A Minibinder for a DUF2188 Domain-Containing Protein

We start with an 89-residue minibinder that lays two helices against its target, a DUF2188 domain-containing protein from Bacillaceae. Every structure and every verdict on binding here comes from computation, and none is measured.

The target: MANSKDNIPSDEQEQYFKDRAGTEEARFHVVPHDEEGWAVKKEGQNEPEFTAETRSDAVEKAKSMAEDAGTMAILHNEDGKIEDLVNYENK

The starting binder: SNEQEKLERFLEQRLDEIEDNVENAVDGTEDKSLQLKKQIIDYVIEDAEHFEKGLKKFKSRLEKNVFKRLLKRTKKLLKEARDYKKKLQ

The predicted pose of the binder on its target:
């Protein structure tokens, strides 16, 4: 019981920084993307979940993903600043 | 080591993102409704608090001076965000 090291996740620290306080899932961000225009990314991850040429398409996708996951969508503008928050977390 | 360097780079990048969001919350939202300002500041505080907890939890995996530097940056950002939040009320 005290020697459960074989059951420890291989990258516990990375998973910790992807988790949000009180949730198991990262929140979704809409951010500018150098090559594709706009990206939807999970907070703490570099890989996009979705890319689009327009911000409106990325926002629509991020809201859908956040709603399905019961988390938040953080919507950035073209300067990278937070423009809006959409909160689907249950109270 | 290479793995230590990767972790430290990841943490610095994540803290840079947190810092940008805190600065945006305290200075980049003046045209937003009070309710939205409160939501944004609460979000950035929670994000920074989560990061601070992670630094302490994984302290032993970090070079001592990197840990101290990242923790100091994080605490400064938290103070800035919390001071701003008090002004919103």
């Amino acid at each position: 019981m005290a020697n459960s090291k074989d059951n420890i996740p291989s990258d516990e620290q990375e998973q910790y920084f992807k988790d949000r306080a009180g949730t198991e899932e990262a929140r979704f961000h809409v951010v500018p993307h150098d090559e594709e225009g706009w990206a939807v990314k999970k907070e703490g991850q570099n890989e996009p979940e979705f890319t689009a040429e327009t911000r409106s398409d990325a926002v629509e996708k991020a809201k859908s993903m956040a709603e399905d996951a019961g988390t938040m969508a953080i919507l950035h503008n073209e300067d990278g600043k937070i423009e809006d928050l959409v909160n689907y977390e249950n109270k | 080591s290479n793995e230590q360097e990767k972790l430290e780079r990841f943490l610095e990048q994540r803290l840079d993102e947190i810092e940008d969001n805190v600065e945006n919350a305290v200075d980049g939202t003046e045209d937003k409704s009070l309710q939205l300002k409160k939501q944004i500041i609460d979000y950035v505080i929670e994000d920074a608090e989560h990061f601070e907890k992670g630094l302490k939890k994984f302290k032993s995996r970090l070079e001592k001076n990197v840990f101290k530097r990242l923790l100091k940056r994080t605490k400064k950002l938290l103070k800035e965000a919390r001071d701003y939040k008090k002004k919103l009320q």

At one end of the interface, the binder's Leu7, Phe10, Leu11, His50 and Phe58 gather around a target helix bearing Gln13, Tyr16 and Phe17. In the middle, the binder's Arg14, Glu46 and Asp47 form salt bridges with the target's Glu43, Arg27 and Arg20, respectively. At the other end, the binder's Ile40 and Tyr43 rest on a patch formed by the target's Ile74, Ile82 and Leu85. Each mutant is made from the running best and compared with it.

1. We change the binder's Leu11 to Ala and Phe58 to Met, and predicted binding stays about the same. In the first helix, alanine still reaches the target's Phe17. In the second, methionine keeps the target's Gln13 but trades Glu12 and Tyr16 for Phe17. Neither original side chain seems essential, and we keep the starting design.

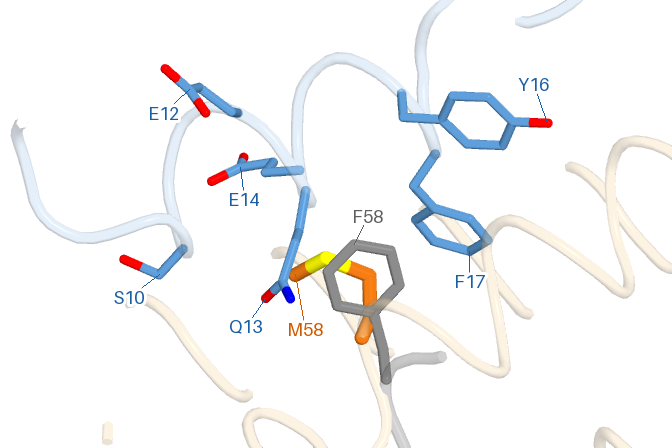
Phe58 to Met near the target's Gln13, Tyr16 and Phe17, with the old side chain gray, the new one orange and target residues blue. Dashes in these pictures mark polar contacts in a single prediction; the text counts only contacts that most of the models share.

2. Arg61 to Phe is expected to make little difference. This second-helix arginine only grazes the target's Gln13, while the ring finds Ile8 in a target loop. The new hydrophobic contact brings no clear gain and is not kept.

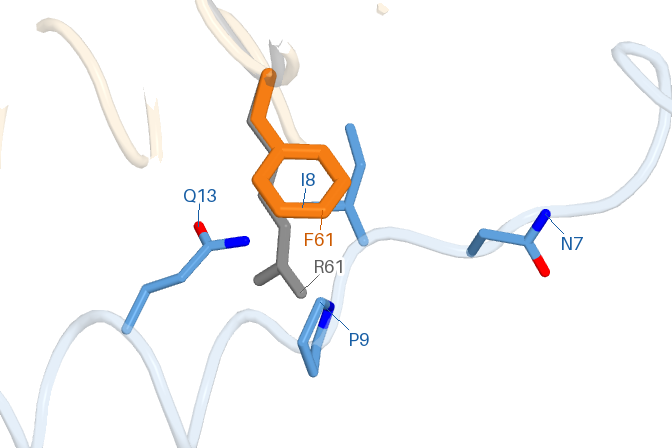
Arg61 to Phe near the target's Ile8 and Gln13, with the old binder superimposed on the new pose.

3. Next comes Ile40 to Trp, which is expected to hurt. Isoleucine sits against the target's Ile82 and Leu85, and tryptophan adds Ile74. But the binder repositions, gaining some polar contacts while losing the bridges from its Arg14 and Lys32 to the target's Glu43 and Glu83. The indole is probably too bulky for this patch.

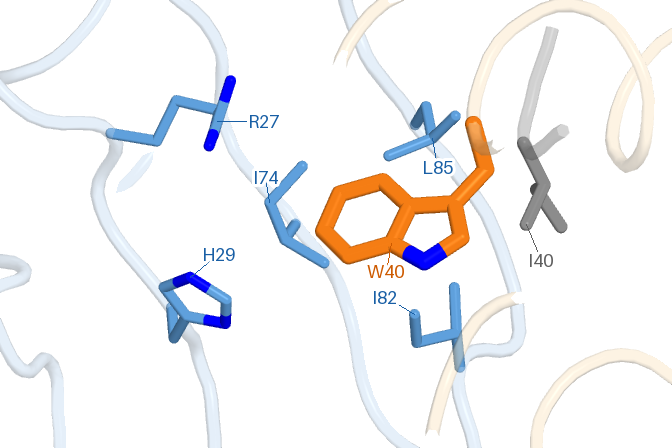
Ile40 to Trp beside the target's Ile74, Ile82 and Leu85.

4. Together, Asn24 to Phe and Tyr43 to Gln are expected to hurt badly. In the first helix, Phe24 touches the target's Lys81, Ile82 and Glu83 but gives up asparagine's hydrogen bond to the Ile82 backbone. Gln43 bonds to the target's Arg27 and keeps Ile74, but loses tyrosine's contact with Ile82 and its hydrogen bonds to His29 and Glu43. The Arg14 and Lys32 bridges break too. We cannot divide the blame between the mutations.

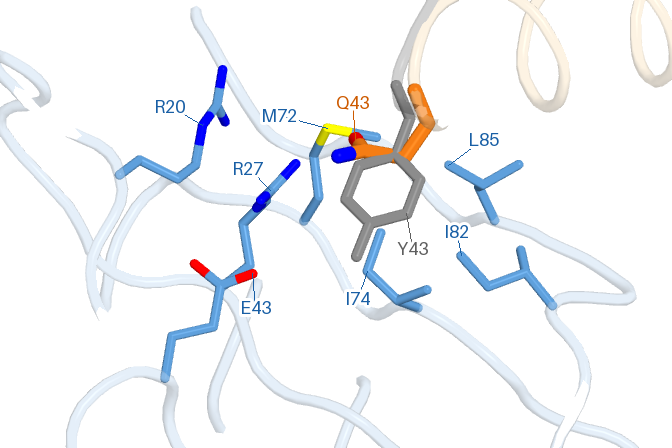
Tyr43 to Gln among the target's Arg27, Glu43, Ile74 and Ile82.

5. With Arg14 to Tyr and Phe58 to Thr, the prediction hardly moves. Tyr14 lies against the target's Glu43 and Gly44 in place of the salt bridge, and Thr58 makes no lasting contact. The bridge and the phenyl ring may both be dispensable, unless their effects cancel.

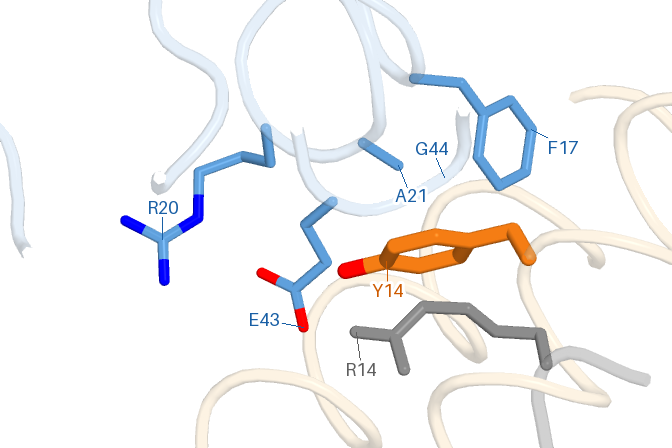
Arg14 to Tyr near the target's Arg20, Glu43 and Gly44.

6. Asn24 to Ala with Gly54 to Phe is expected to be roughly neutral. Ala24 stays by the target's Lys81 and bonds to Ile82 backbone to backbone, which needs no polar side chain. In the second helix, Phe54 leans on the target's Tyr16, replacing glycine's backbone hydrogen bond. The binder settles differently, and the starting design remains the running best.

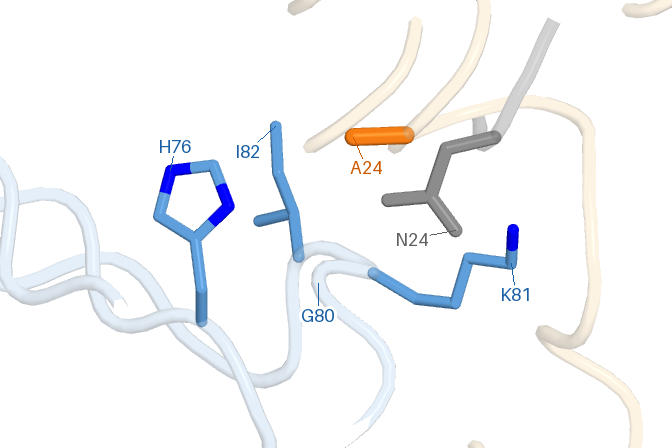
Asn24 to Ala beside the target's Lys81 and Ile82.

7. Now we take Tyr43 to His alone, and it is expected to hurt. Histidine keeps the target's Glu43 and Ile74 and picks up Arg27 and Leu85, but loses His29 and Ile82. Tyrosine's longer, less polar ring plausibly covers this hydrophobic surface better, while its hydroxyl reaches the polar rim.

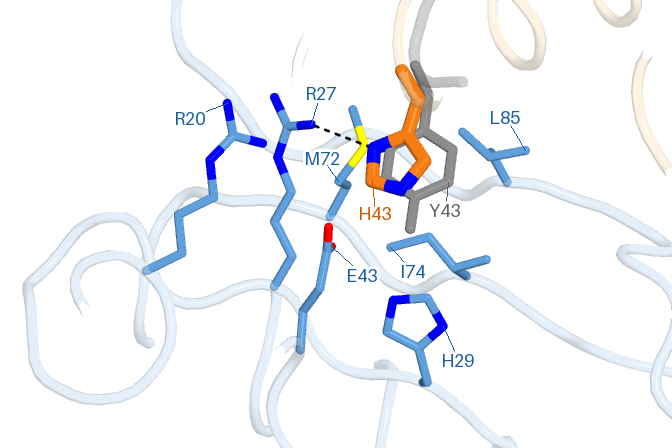
Tyr43 to His among the target's Arg27, His29, Glu43, Ile74 and Leu85.

8. Pairing Asn24 to Phe with Asp47 to Gln is expected to hurt. Phe24 again replaces the hydrogen bond to the target's Ile82 with packing, and the binder's Lys32 again loses its bridge. Gln47 gives up the bridge to the target's Arg20 and merely brushes Glu43. Either mutation could be responsible.

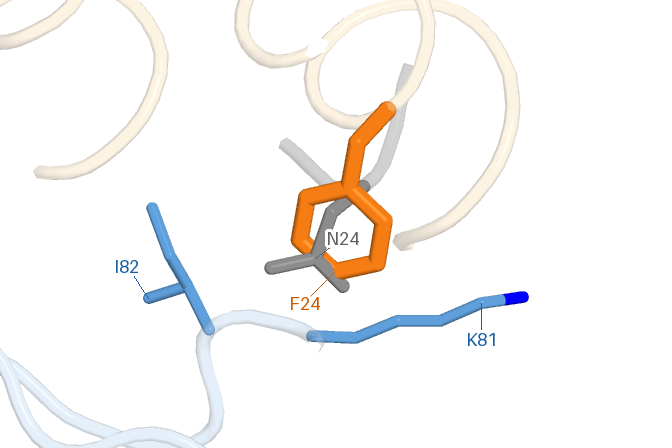
Asn24 to Phe beside the target's Lys81 and Ile82.

9. Arg14 to Glu and Phe58 to Lys are together expected to help a great deal. Arg14 bridges to the target's Glu43 but sits near the like-charged Arg20. Glutamate turns that repulsion into a salt bridge and also lies against the target's Phe17. Lys58 only skims the target's Glu12 and Tyr16. The binder moves, bringing its Lys6 and Phe10 onto the target's Asn7 and Ile8, while its Tyr43 loses the hydrogen bond to Glu43. Charge reversal is an attractive explanation, but neither mutation is tested alone. Both carry forward in the new running best.

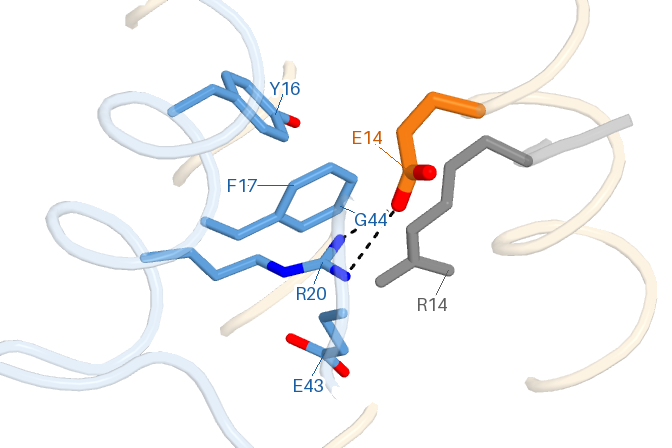
Arg14 to Glu near the target's Phe17, Arg20 and Glu43.

10. We mutate Asp47 to Phe and His50 to Phe, a pair expected to hurt severely. In the running best, Asp47 bridges to the target's Arg20 and Arg27, and His50 bonds to the Arg20 backbone. The new rings lie against Arg20 and nearby target residues but can make none of those bonds, which may explain the loss.

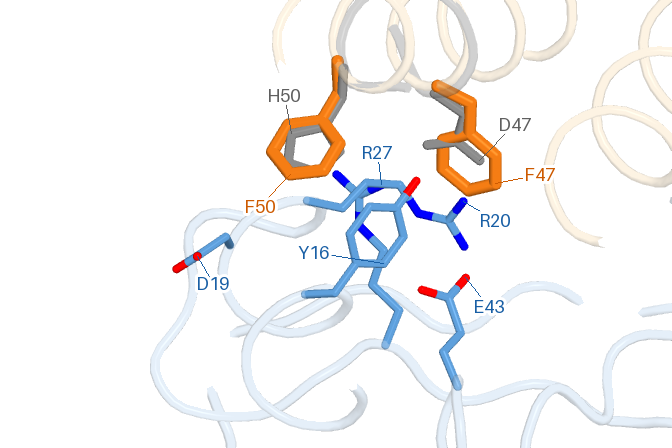
Asp47 to Phe and His50 to Phe around the target's Tyr16, Arg20 and Arg27.

11. On its own, Asp47 to His is expected to hurt. The salt bridges give way to a hydrogen bond and packing with the target's Arg20, and the binder's Tyr43 regains its bond to the target's Glu43. A ring may fit poorly beside these arginines.

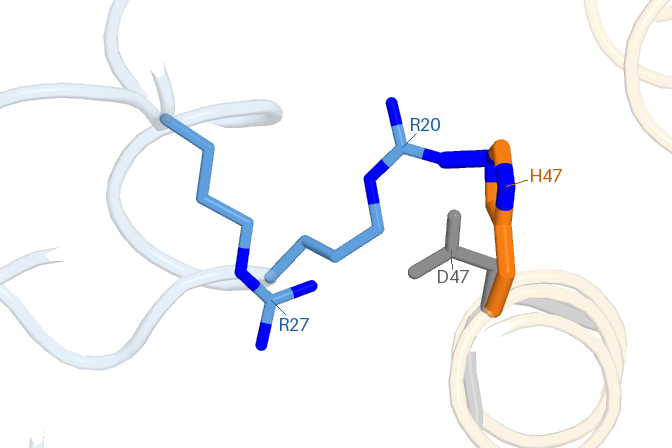
Asp47 to His near the target's Arg20 and Arg27.

12. For Ile18 to Gln with His50 to Trp, we expect no real change. Position 18, in the first helix, scarcely meets the target's Arg20 either way. Trp50 loses the backbone hydrogen bond but spreads over the target's Tyr16, Asp19 and Arg20. This tolerance hints that position 47 is the trouble in mutant 10, without proving it. We keep neither mutation.

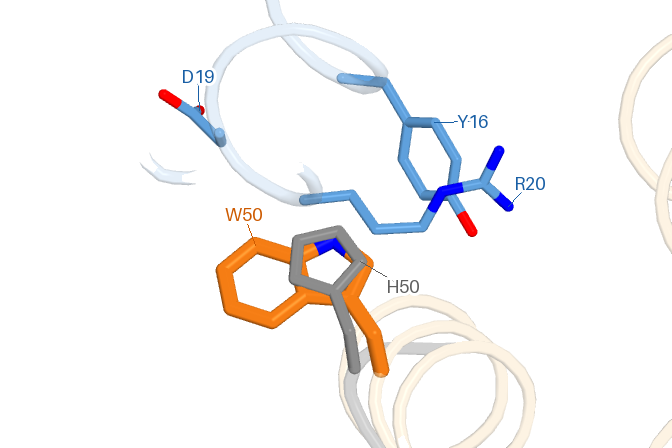
His50 to Trp against the target's Tyr16, Asp19 and Arg20.

13. Asp47 to Asn is expected to help. Asparagine exchanges the salt bridges for a hydrogen bond and packing with the target's Arg20, and the binder's Tyr43 bonds to the target's Glu43 again. Histidine makes the same contacts, so they cannot explain the gain. Perhaps what matters is keeping aspartate's compact shape while removing a negative charge near the target's Glu43. This mutant becomes the running best.

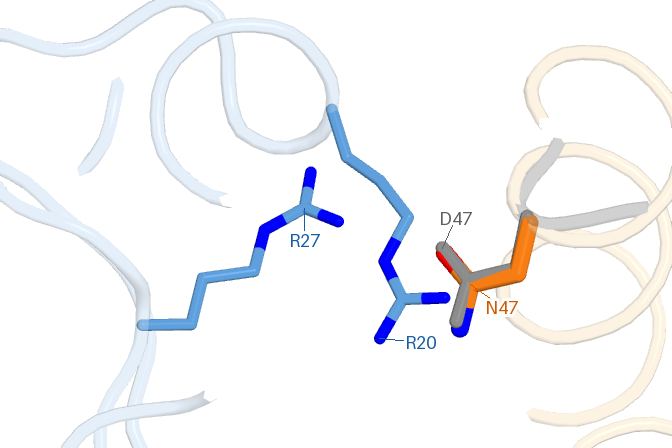
Asp47 to Asn near the target's Arg20 and Arg27.

14. Lys6 to Arg leaves expected binding about where it is. Both long, positive side chains lie against the target's Asp6 and Asn7 from the start of the first helix, so we retain lysine.

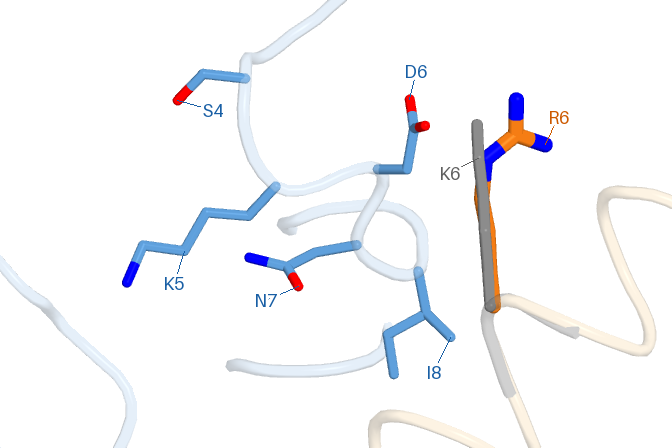
Lys6 to Arg beside the target's Asp6 and Asn7.

15. Combining Ile40 to Trp with Glu46 to Tyr is expected to hurt greatly. Trp40 keeps the target's Ile82 but loses Leu85. Tyr46 abandons the bridge to the target's Arg27 for Ala21 and Gly22, and contacts loosen at both ends of the interface. Tryptophan is already unfavorable alone in mutant 3, so we cannot say what the lost bridge costs.

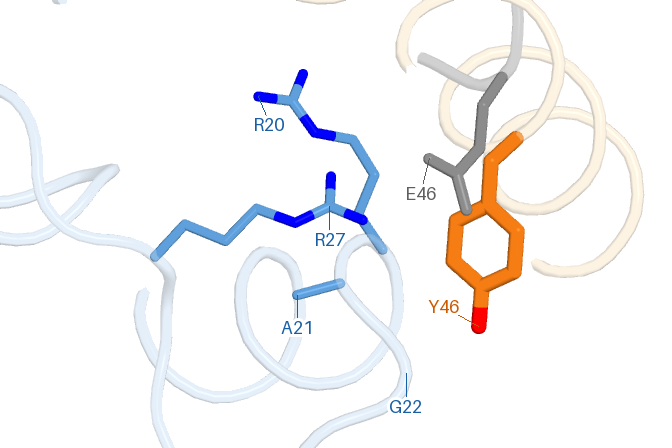
Glu46 to Tyr near the target's Ala21, Gly22 and Arg27.

16. Phe51 to Tyr is expected to hurt a great deal. Either ring makes only glancing contact with the target's Tyr16, so local contacts explain little. Elsewhere, the binder's Asn47 loses its bond to the target's Arg20, while Asn21 and His50 slip off the target's Ile82 and Tyr16. The hydroxyl may disturb packing between the binder's own helices.

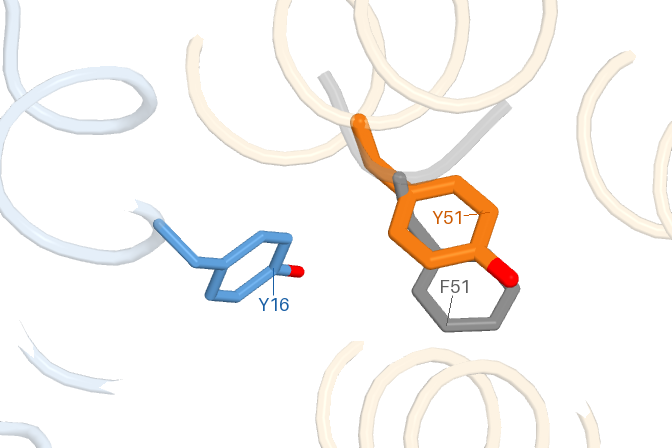
Phe51 to Tyr near the target's Tyr16.

The overall best is mutant 13, carrying Arg14 to Glu, Asp47 to Asn and Phe58 to Lys. It has a confidently modelled interface and is predicted to bind far better than the start.

Its sequence: SNEQEKLERFLEQELDEIEDNVENAVDGTEDKSLQLKKQIIDYVIENAEHFEKGLKKKKSRLEKNVFKRLLKRTKKLLKEARDYKKKLQ

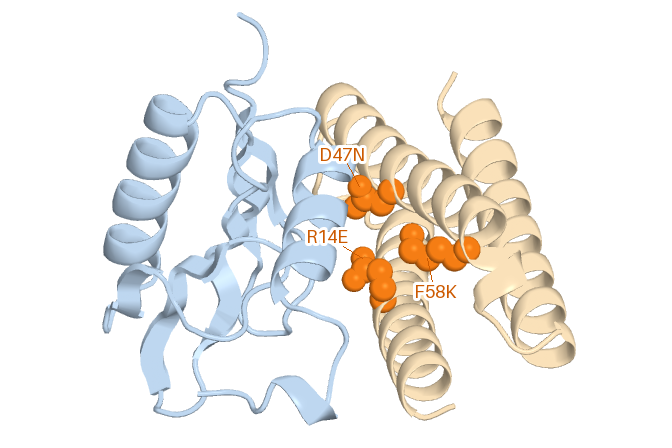
The final complex, with the target pale blue, the binder pale orange and side chains that differ from the start as orange spheres.

So what does this target want? The predictions favor the binder's Ile40 and Tyr43 on the target's Ile74, Ile82 and Leu85 patch: a modest aliphatic side chain beside an aromatic one with a hydroxyl. Around the target's Arg20, they favor a small neutral amide at binder position 47 and glutamate at 14, the latter tested only with Lys58. The binder's Glu46 supplies a negative partner for the target's Arg27, and its Phe10 and His50 cover the helix bearing Tyr16. Binder positions 6, 58 and 61 appear forgiving. The predictions argue against tryptophan at 40, smaller polar residues at 43, rings at 47 and a hydroxyl on Phe51.